The target is the reverse transcriptase zinc-binding domain-containing protein from Mycena, or possibly one domain of it.

Target sequence: MPSSKFRKLTSSLPRKHSSLLFQLRSQHAPLAKHLFRLKKAPSPICQCCGLHEETVAHFLHFCPAHTHARRILRATNRLAAHTKHLLTDASILPDFFIFIQRSGRFHAVYGDFRELERPEEK

Starting nanobody, numbered sequentially along the chain: QVQLVESGGGLVQAGGSLRLSCAASGSTFSISFVGWYRQAPGKERELVAAINVGGGKTYYADSVKGRFTISRDNAKNTVYLQMNSLKPEDTAVYYCAAEDGEEDDVYWGQGTQVTVSS

Predicted structure:
Amino acid sequence: MPSSKFRKLTSSLPRKHSSLLFQLRSQHAPLAKHLFRLKKAPSPICQCCGLHEETVAHFLHFCPAHTHARRILRATNRLAAHTKHLLTDASILPDFFIFIQRSGRFHAVYGDFRELERPEEK
Amino acid sequence: QVQLVESGGGLVQAGGSLRLSCAASGSTFSISFVGWYRQAPGKERELVAAINVGGGKTYYADSVKGRFTISRDNAKNTVYLQMNSLKPEDTAVYYCAAEDGEEDDVYWGQGTQVTVSS
Repeated sequence: MPSSKFRKLTSSLPRKHSSLLFQLRSQHAPLAKHLFRLKKAPSPICQCCGLHEETVAHFLHFCPAHTHARRILRATNRLAAHTKHLLTDASILPDFFIFIQRSGRFHAVYGDFRELERPEEK
Repeated sequence: QVQLVESGGGLVQAGGSLRLSCAASGSTFSISFVGWYRQAPGKERELVAAINVGGGKTYYADSVKGRFTISRDNAKNTVYLQMNSLKPEDTAVYYCAAEDGEEDDVYWGQGTQVTVSS
């Protein structure tokens, strides 16, 4: 799974950012469906919205509880029909992790995600 | 390999109605969640309505509540969006999207144009 593109994408990221990114890409992020399969959560259903199993796609694209946090990603929606584009485009990673931070979803596992420098500022 | 085909778009006068259809087909049906999205020119794609396939639970964006109704026909493996009291601001390309219950990516239809003239 970790390609040379992924290594290049993540080479300047802090460890927790690259770890979560890898987990999201591999469907191993600590979301309810995955944790339920591991017997570490009582239900696969998203507890934020109650509508559906909490998969990576549900968290990234569908969950209405994260609609406000997801607004930071609007500039990426021109190509963001697919999960892989959200998780592979270096230009969106600073905004992606602002979304992650604002969602609060991974705070219990990872704590806070600090803002990344934007590529054009370097 | 799920395939989604939208239909039912077109031109309609303000106050009118349209019913969009999203038919799902493919070799594996673990579809668990279907949403209707729309994207107007120059704007981001937004979720307007969604339905949980197993439980019938629905979601509507505030901008369409009371005017749009999502429903499904399991026998035809089809999800519908009934759009009533249409307004010019509802003009957009409407996409259906489905989530595979196997934690695969989202599948998108090709989109159907809805144009509401005043």

All structures and effects described here were predicted by computer, and none was measured in a laboratory.

The first variant combined F33W in CDR1 with E103D in CDR3. The binder's F33 had packed against target H52 and F62, while E103 grazed target Q27. The modelled interaction became far weaker, and no reliable pose emerged. Tryptophan may have been too bulky, although the pairing left the cause open.

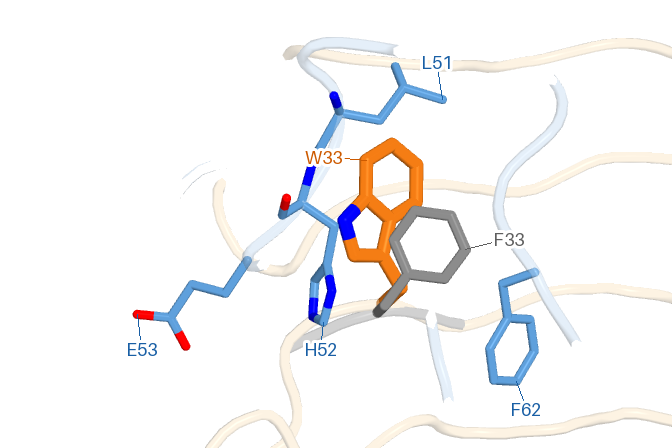
F33W laid onto the earlier pose near target H52 and F62, with the old side chain gray, the new one orange and target residues blue. Here and below, any dashes link polar atoms that lie close in one sampled model; some don't hold up in repeat predictions, and the text doesn't count them.

F33L replaced the same ring, again alongside E103D. This time the predicted interaction held steady, and the starting design remained the incumbent. Leucine kept the packing on target H52 and F62, while D103 made no lasting contact. Since both variants carried E103D, tryptophan was the likely cause of the earlier loss.

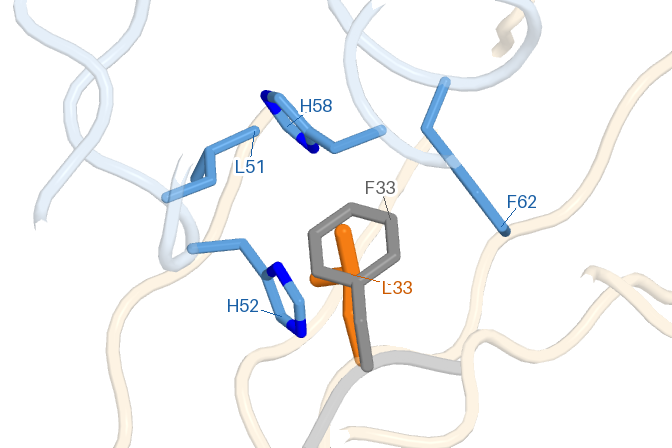
F33L beside target L51, H52 and F62.

F33Y, made alone, added a hydroxyl to the ring lying against target H52 and F62. The modelled interaction weakened, leaving no dependable pose. The site apparently had little room for anything longer or more polar than phenylalanine.

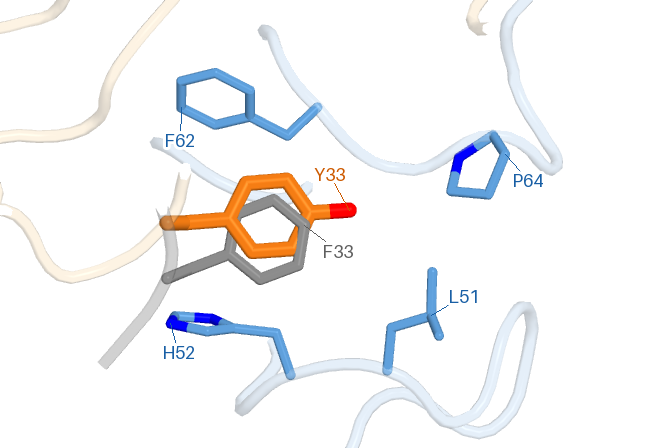
F33Y with target H52, F62 and P64.

A98E changed a CDR3 alanine that only brushed target F62. A weaker predicted interaction followed, again without a trustworthy pose. A larger, charged side chain may have disturbed the base of the loop.

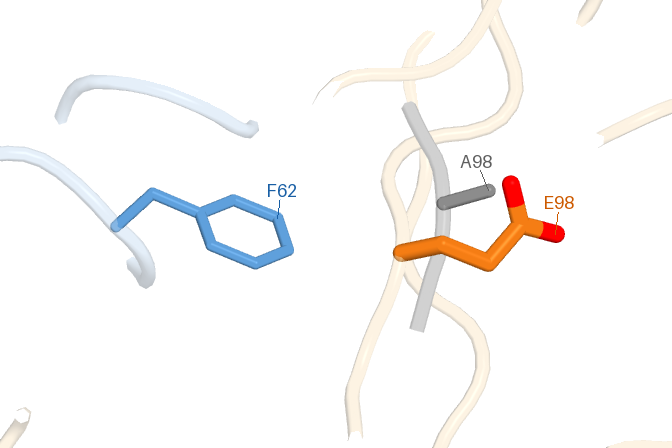
A98E near target F62.

The next variant joined F33M to A97I. Both old residues had packed on target F62, and F33 on target H52 as well. The modelled interaction grew stronger, and this became the incumbent. M33 kept its partners and added target L51, while I97 reached target H61 as well as F62. Flexible methionine and branched isoleucine plausibly fitted this patch more closely, though their shares could not be separated.

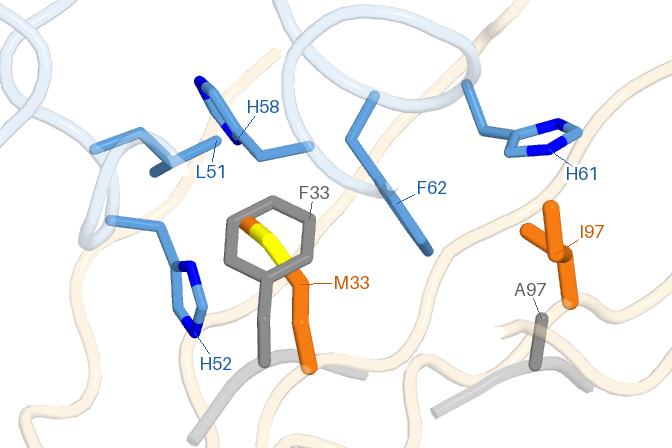
F33M and A97I against target L51, H52, H61 and F62.

D105W replaced a CDR3 aspartate that hydrogen-bonded to and packed against target H82 and T83. The predicted interaction was essentially unchanged, and the incumbent stayed. Tryptophan found no steady partner, which suggested that the aspartate's bonds brought little net benefit.

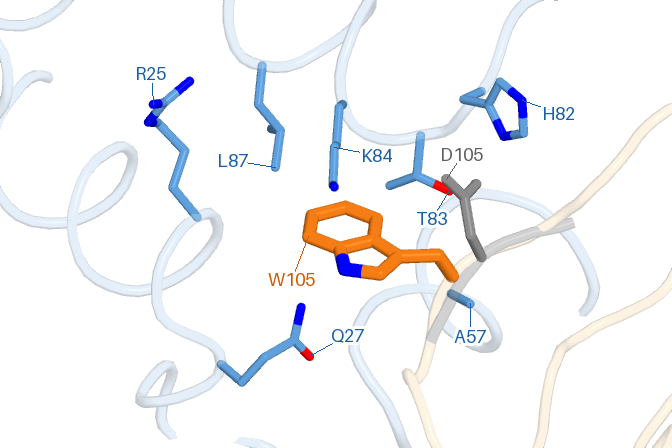
D105W near target H82, T83 and K84.

D105L removed those same bonds and came with Y59P, at a CDR2 tyrosine resting on target L51 and P64. Together they weakened the modelled interaction. P59 kept both partners and L105 packed on target H82, but the binder's S32 lost target H52 and its M33 lost target L51. Proline may have distorted the strand beside CDR2, but it was not tested alone.

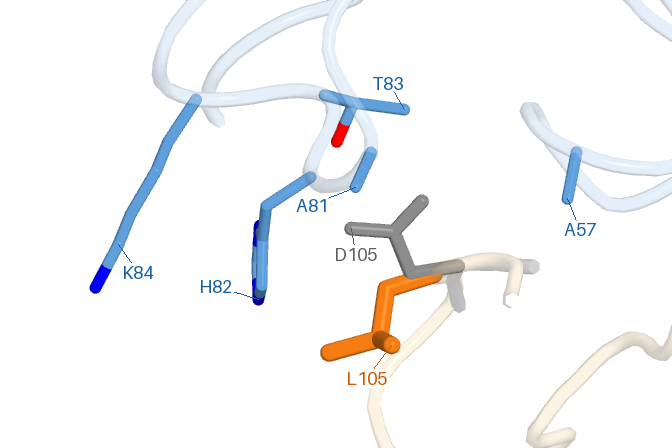
D105L beside target A81, H82 and T83.

V106H altered a CDR3 valine that packed on target H61 and F62. The modelled interaction came out weaker. Histidine kept H61 and reached target A81, H82 and T83, forming new hydrogen bonds, but it gave up F62, and the binder's D105 lost target T83. The new polar contacts apparently did not repay the loss of compact nonpolar packing.

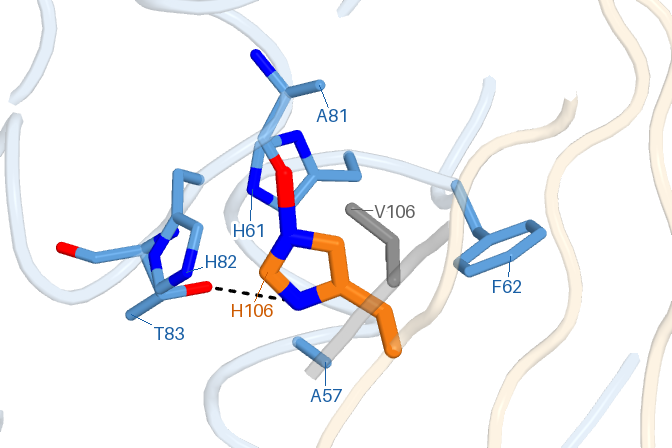
V106H among target H61, F62, A81, H82 and T83.

A98S and D105G were then combined, changing the alanine at the edge of target F62 and the aspartate bonded to target H82 and T83. The predicted interaction weakened. S98 still only skimmed F62, and G105 merely grazed target A57. Further off, the binder's S32 and N52 lost their hydrogen bonds to target H52 and L51. Either a polar residue at 98 or a more flexible CDR3 could have unsettled the fit.

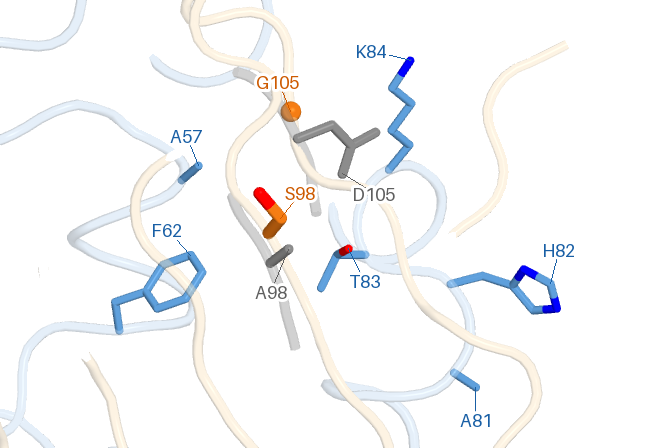
D105G and A98S with target A57, F62, H82 and T83.

Another variant paired G35F with D104F. The binder's G35 had scarcely touched target F62, whereas D104 packed on target Q27 and V56 and hydrogen-bonded to target T55 and the backbone of A57. The modelled interaction was far weaker, with no credible pose. Phenylalanine could not supply the aspartate's hydrogen bonds, and a ring replacing glycine may have crowded the interface.

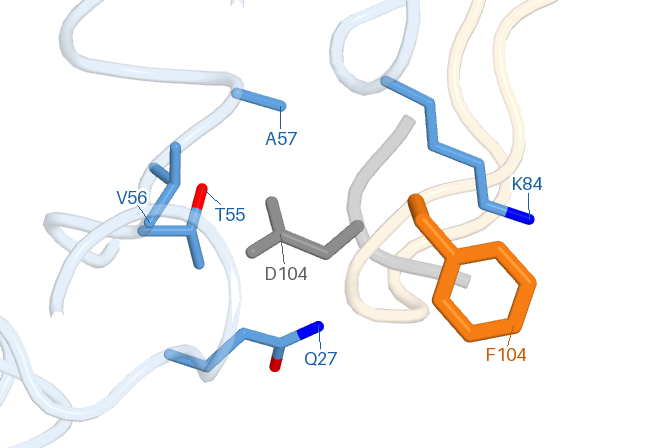
D104F laid onto the earlier pose near target Q27, T55, V56 and A57.

G35D changed that glycine again, now with K57R, at a CDR2 lysine that bonded to the backbone of target G50 and packed on target L51. The predicted interaction fell sharply, and no pose could be trusted. Because arginine preserved the lysine's charge, an acid placed near target F62 seemed the likelier cause.

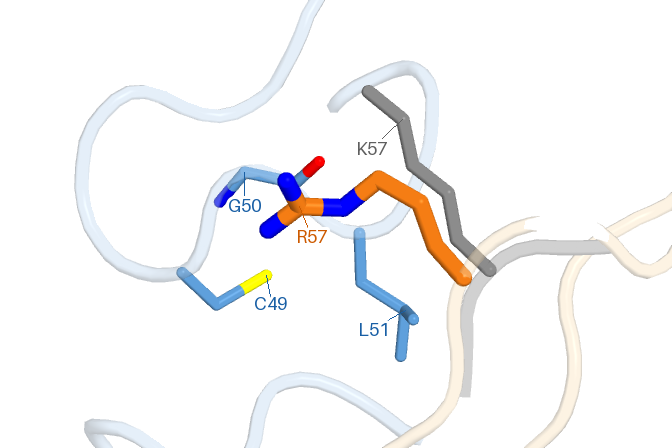
K57R laid onto the earlier pose beside target C49, G50 and L51.

V34W was tried with E99N. The binder's V34 had little contact with target F62, while E99 packed on target H52, A57 and F62 and hydrogen-bonded to target T55. The modelled interaction strengthened, making this variant the incumbent. W34 remained marginal and N99 kept only F62, but the binder's D104 gained a bond to target Q27 and packing on A57, as its D105 let go of target H82. Removing a charge near F62 may have helped, or tryptophan may have acted through the fold; the contacts did not settle it.

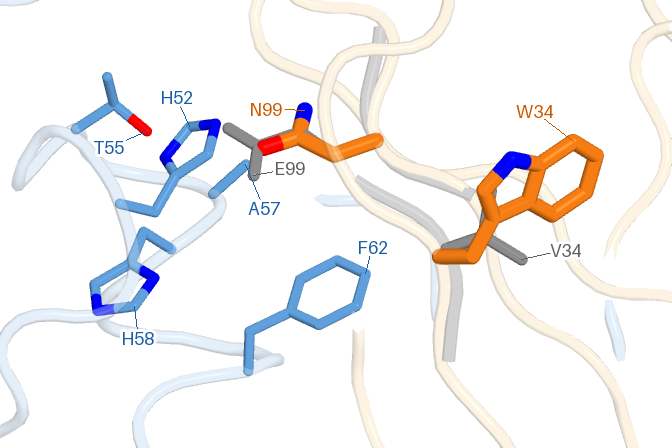
E99N and V34W with target H52, T55, A57 and F62.

I97A restored the original alanine in place of the isoleucine packed on target F62. The reversion weakened the predicted interaction. Alanine still touched F62, and the binder's L47 gained target P64, but the smaller side chain probably filled the space less well. Isoleucine was thus shown to contribute in its own right in this design.

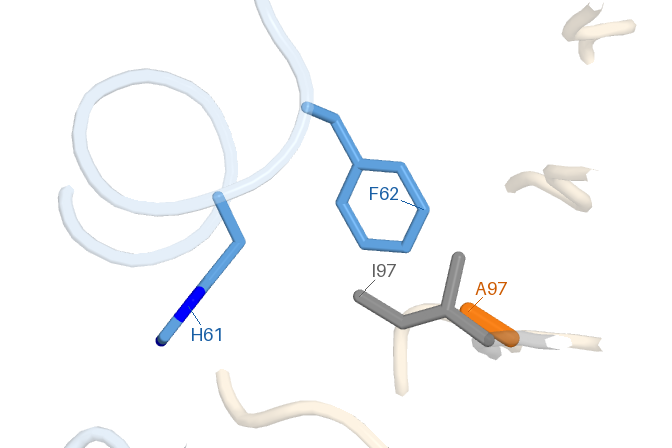
I97A facing target H61 and F62.

I97W enlarged that same contact with target F62, accompanied by T58I at a CDR2 residue that just reached target L51. The modelled interaction became much weaker. W97 still packed on F62 and I58 stayed peripheral, so the contacts offered little explanation. Tryptophan may have overfilled a space suited to isoleucine, though T58I could have contributed.

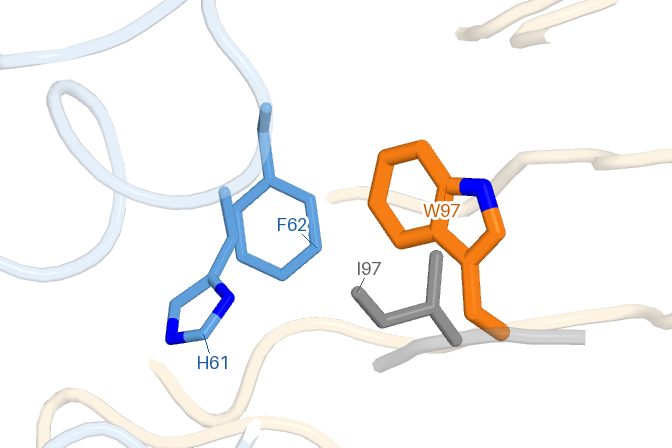
I97W facing target H61 and F62.

G35S was combined with Y107S, changing the glycine bordering target F62 and a CDR3 tyrosine packed on target H82. A far weaker predicted interaction resulted. Neither serine held a steady contact, the pose shifted, and the binder's Y37 and N52 lost their bonds to the backbone of target H61 and L51. Either substitution could have been responsible, but every variant that replaced G35 had fared very poorly, hinting that there was no room for a side chain.

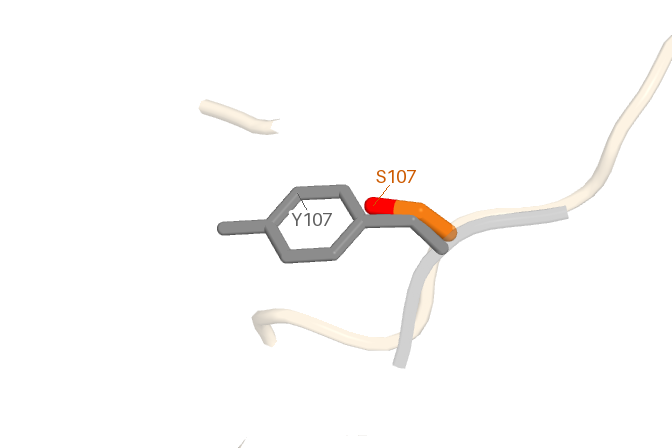
Y107S, with the old binder laid onto the new pose and no target residue close enough to draw.

D105S shortened the aspartate that, in the incumbent, packed on target T83 and hydrogen-bonded to its side chain and backbone. The modelled interaction became stronger, and the variant took over as incumbent. Serine had no steady target contact, but the binder's L47 now packed on target F62 and its V106 on target A57. A small, uncharged residue may have let the neighbors settle without the looseness of glycine. Losing the charge alone seemed insufficient, since tryptophan had brought no gain in an earlier incumbent.

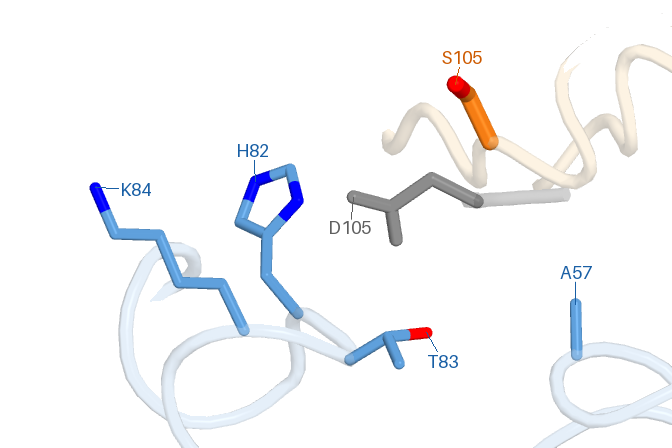
D105S near target A57, H82, T83 and K84.

This variant was the best overall, carrying F33M, V34W, A97I, E99N and D105S. Its predicted interaction was far stronger than that of the starting design, although the modelled interface was only moderately certain.

Final sequence: QVQLVESGGGLVQAGGSLRLSCAASGSTFSISMWGWYRQAPGKERELVAAINVGGGKTYYADSVKGRFTISRDNAKNTVYLQMNSLKPEDTAVYYCIANDGEEDSVYWGQGTQVTVSS

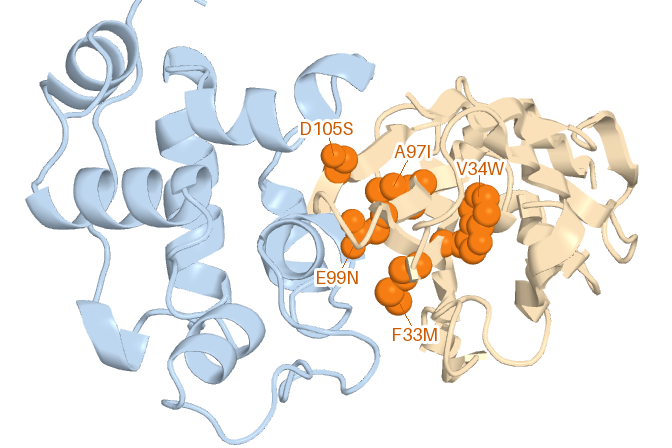
The final complex, with the target pale blue, the binder pale orange and side chains that differ from the start shown as orange spheres.

The predictions favored a close, largely nonpolar fit around target F62 and its neighbors H61, H52, L51 and A57. Medium-sized hydrophobic side chains suited this surface: methionine at binder position 33, isoleucine at 97 and valine at 106, supported by the binder's L47 and N99. Around that core, the binder's S32 hydrogen-bonded to target H52, and its Y37, N52 and K57 to the backbone of target H61, L51 and G50. Binder D104 bonded to the stretch from target T55 to A57, and binder Y59 covered target L51 and P64. Binder position 105 did best with serine, without bonds to target H82 or T83.

The predictions disfavored tyrosine or tryptophan at binder position 33, alanine at 97, glutamate at 98 and histidine at 106. On the less certain evidence of paired substitutions, they also argued against tryptophan at 97 and for keeping the binder's G35, Y59, D104 and Y107.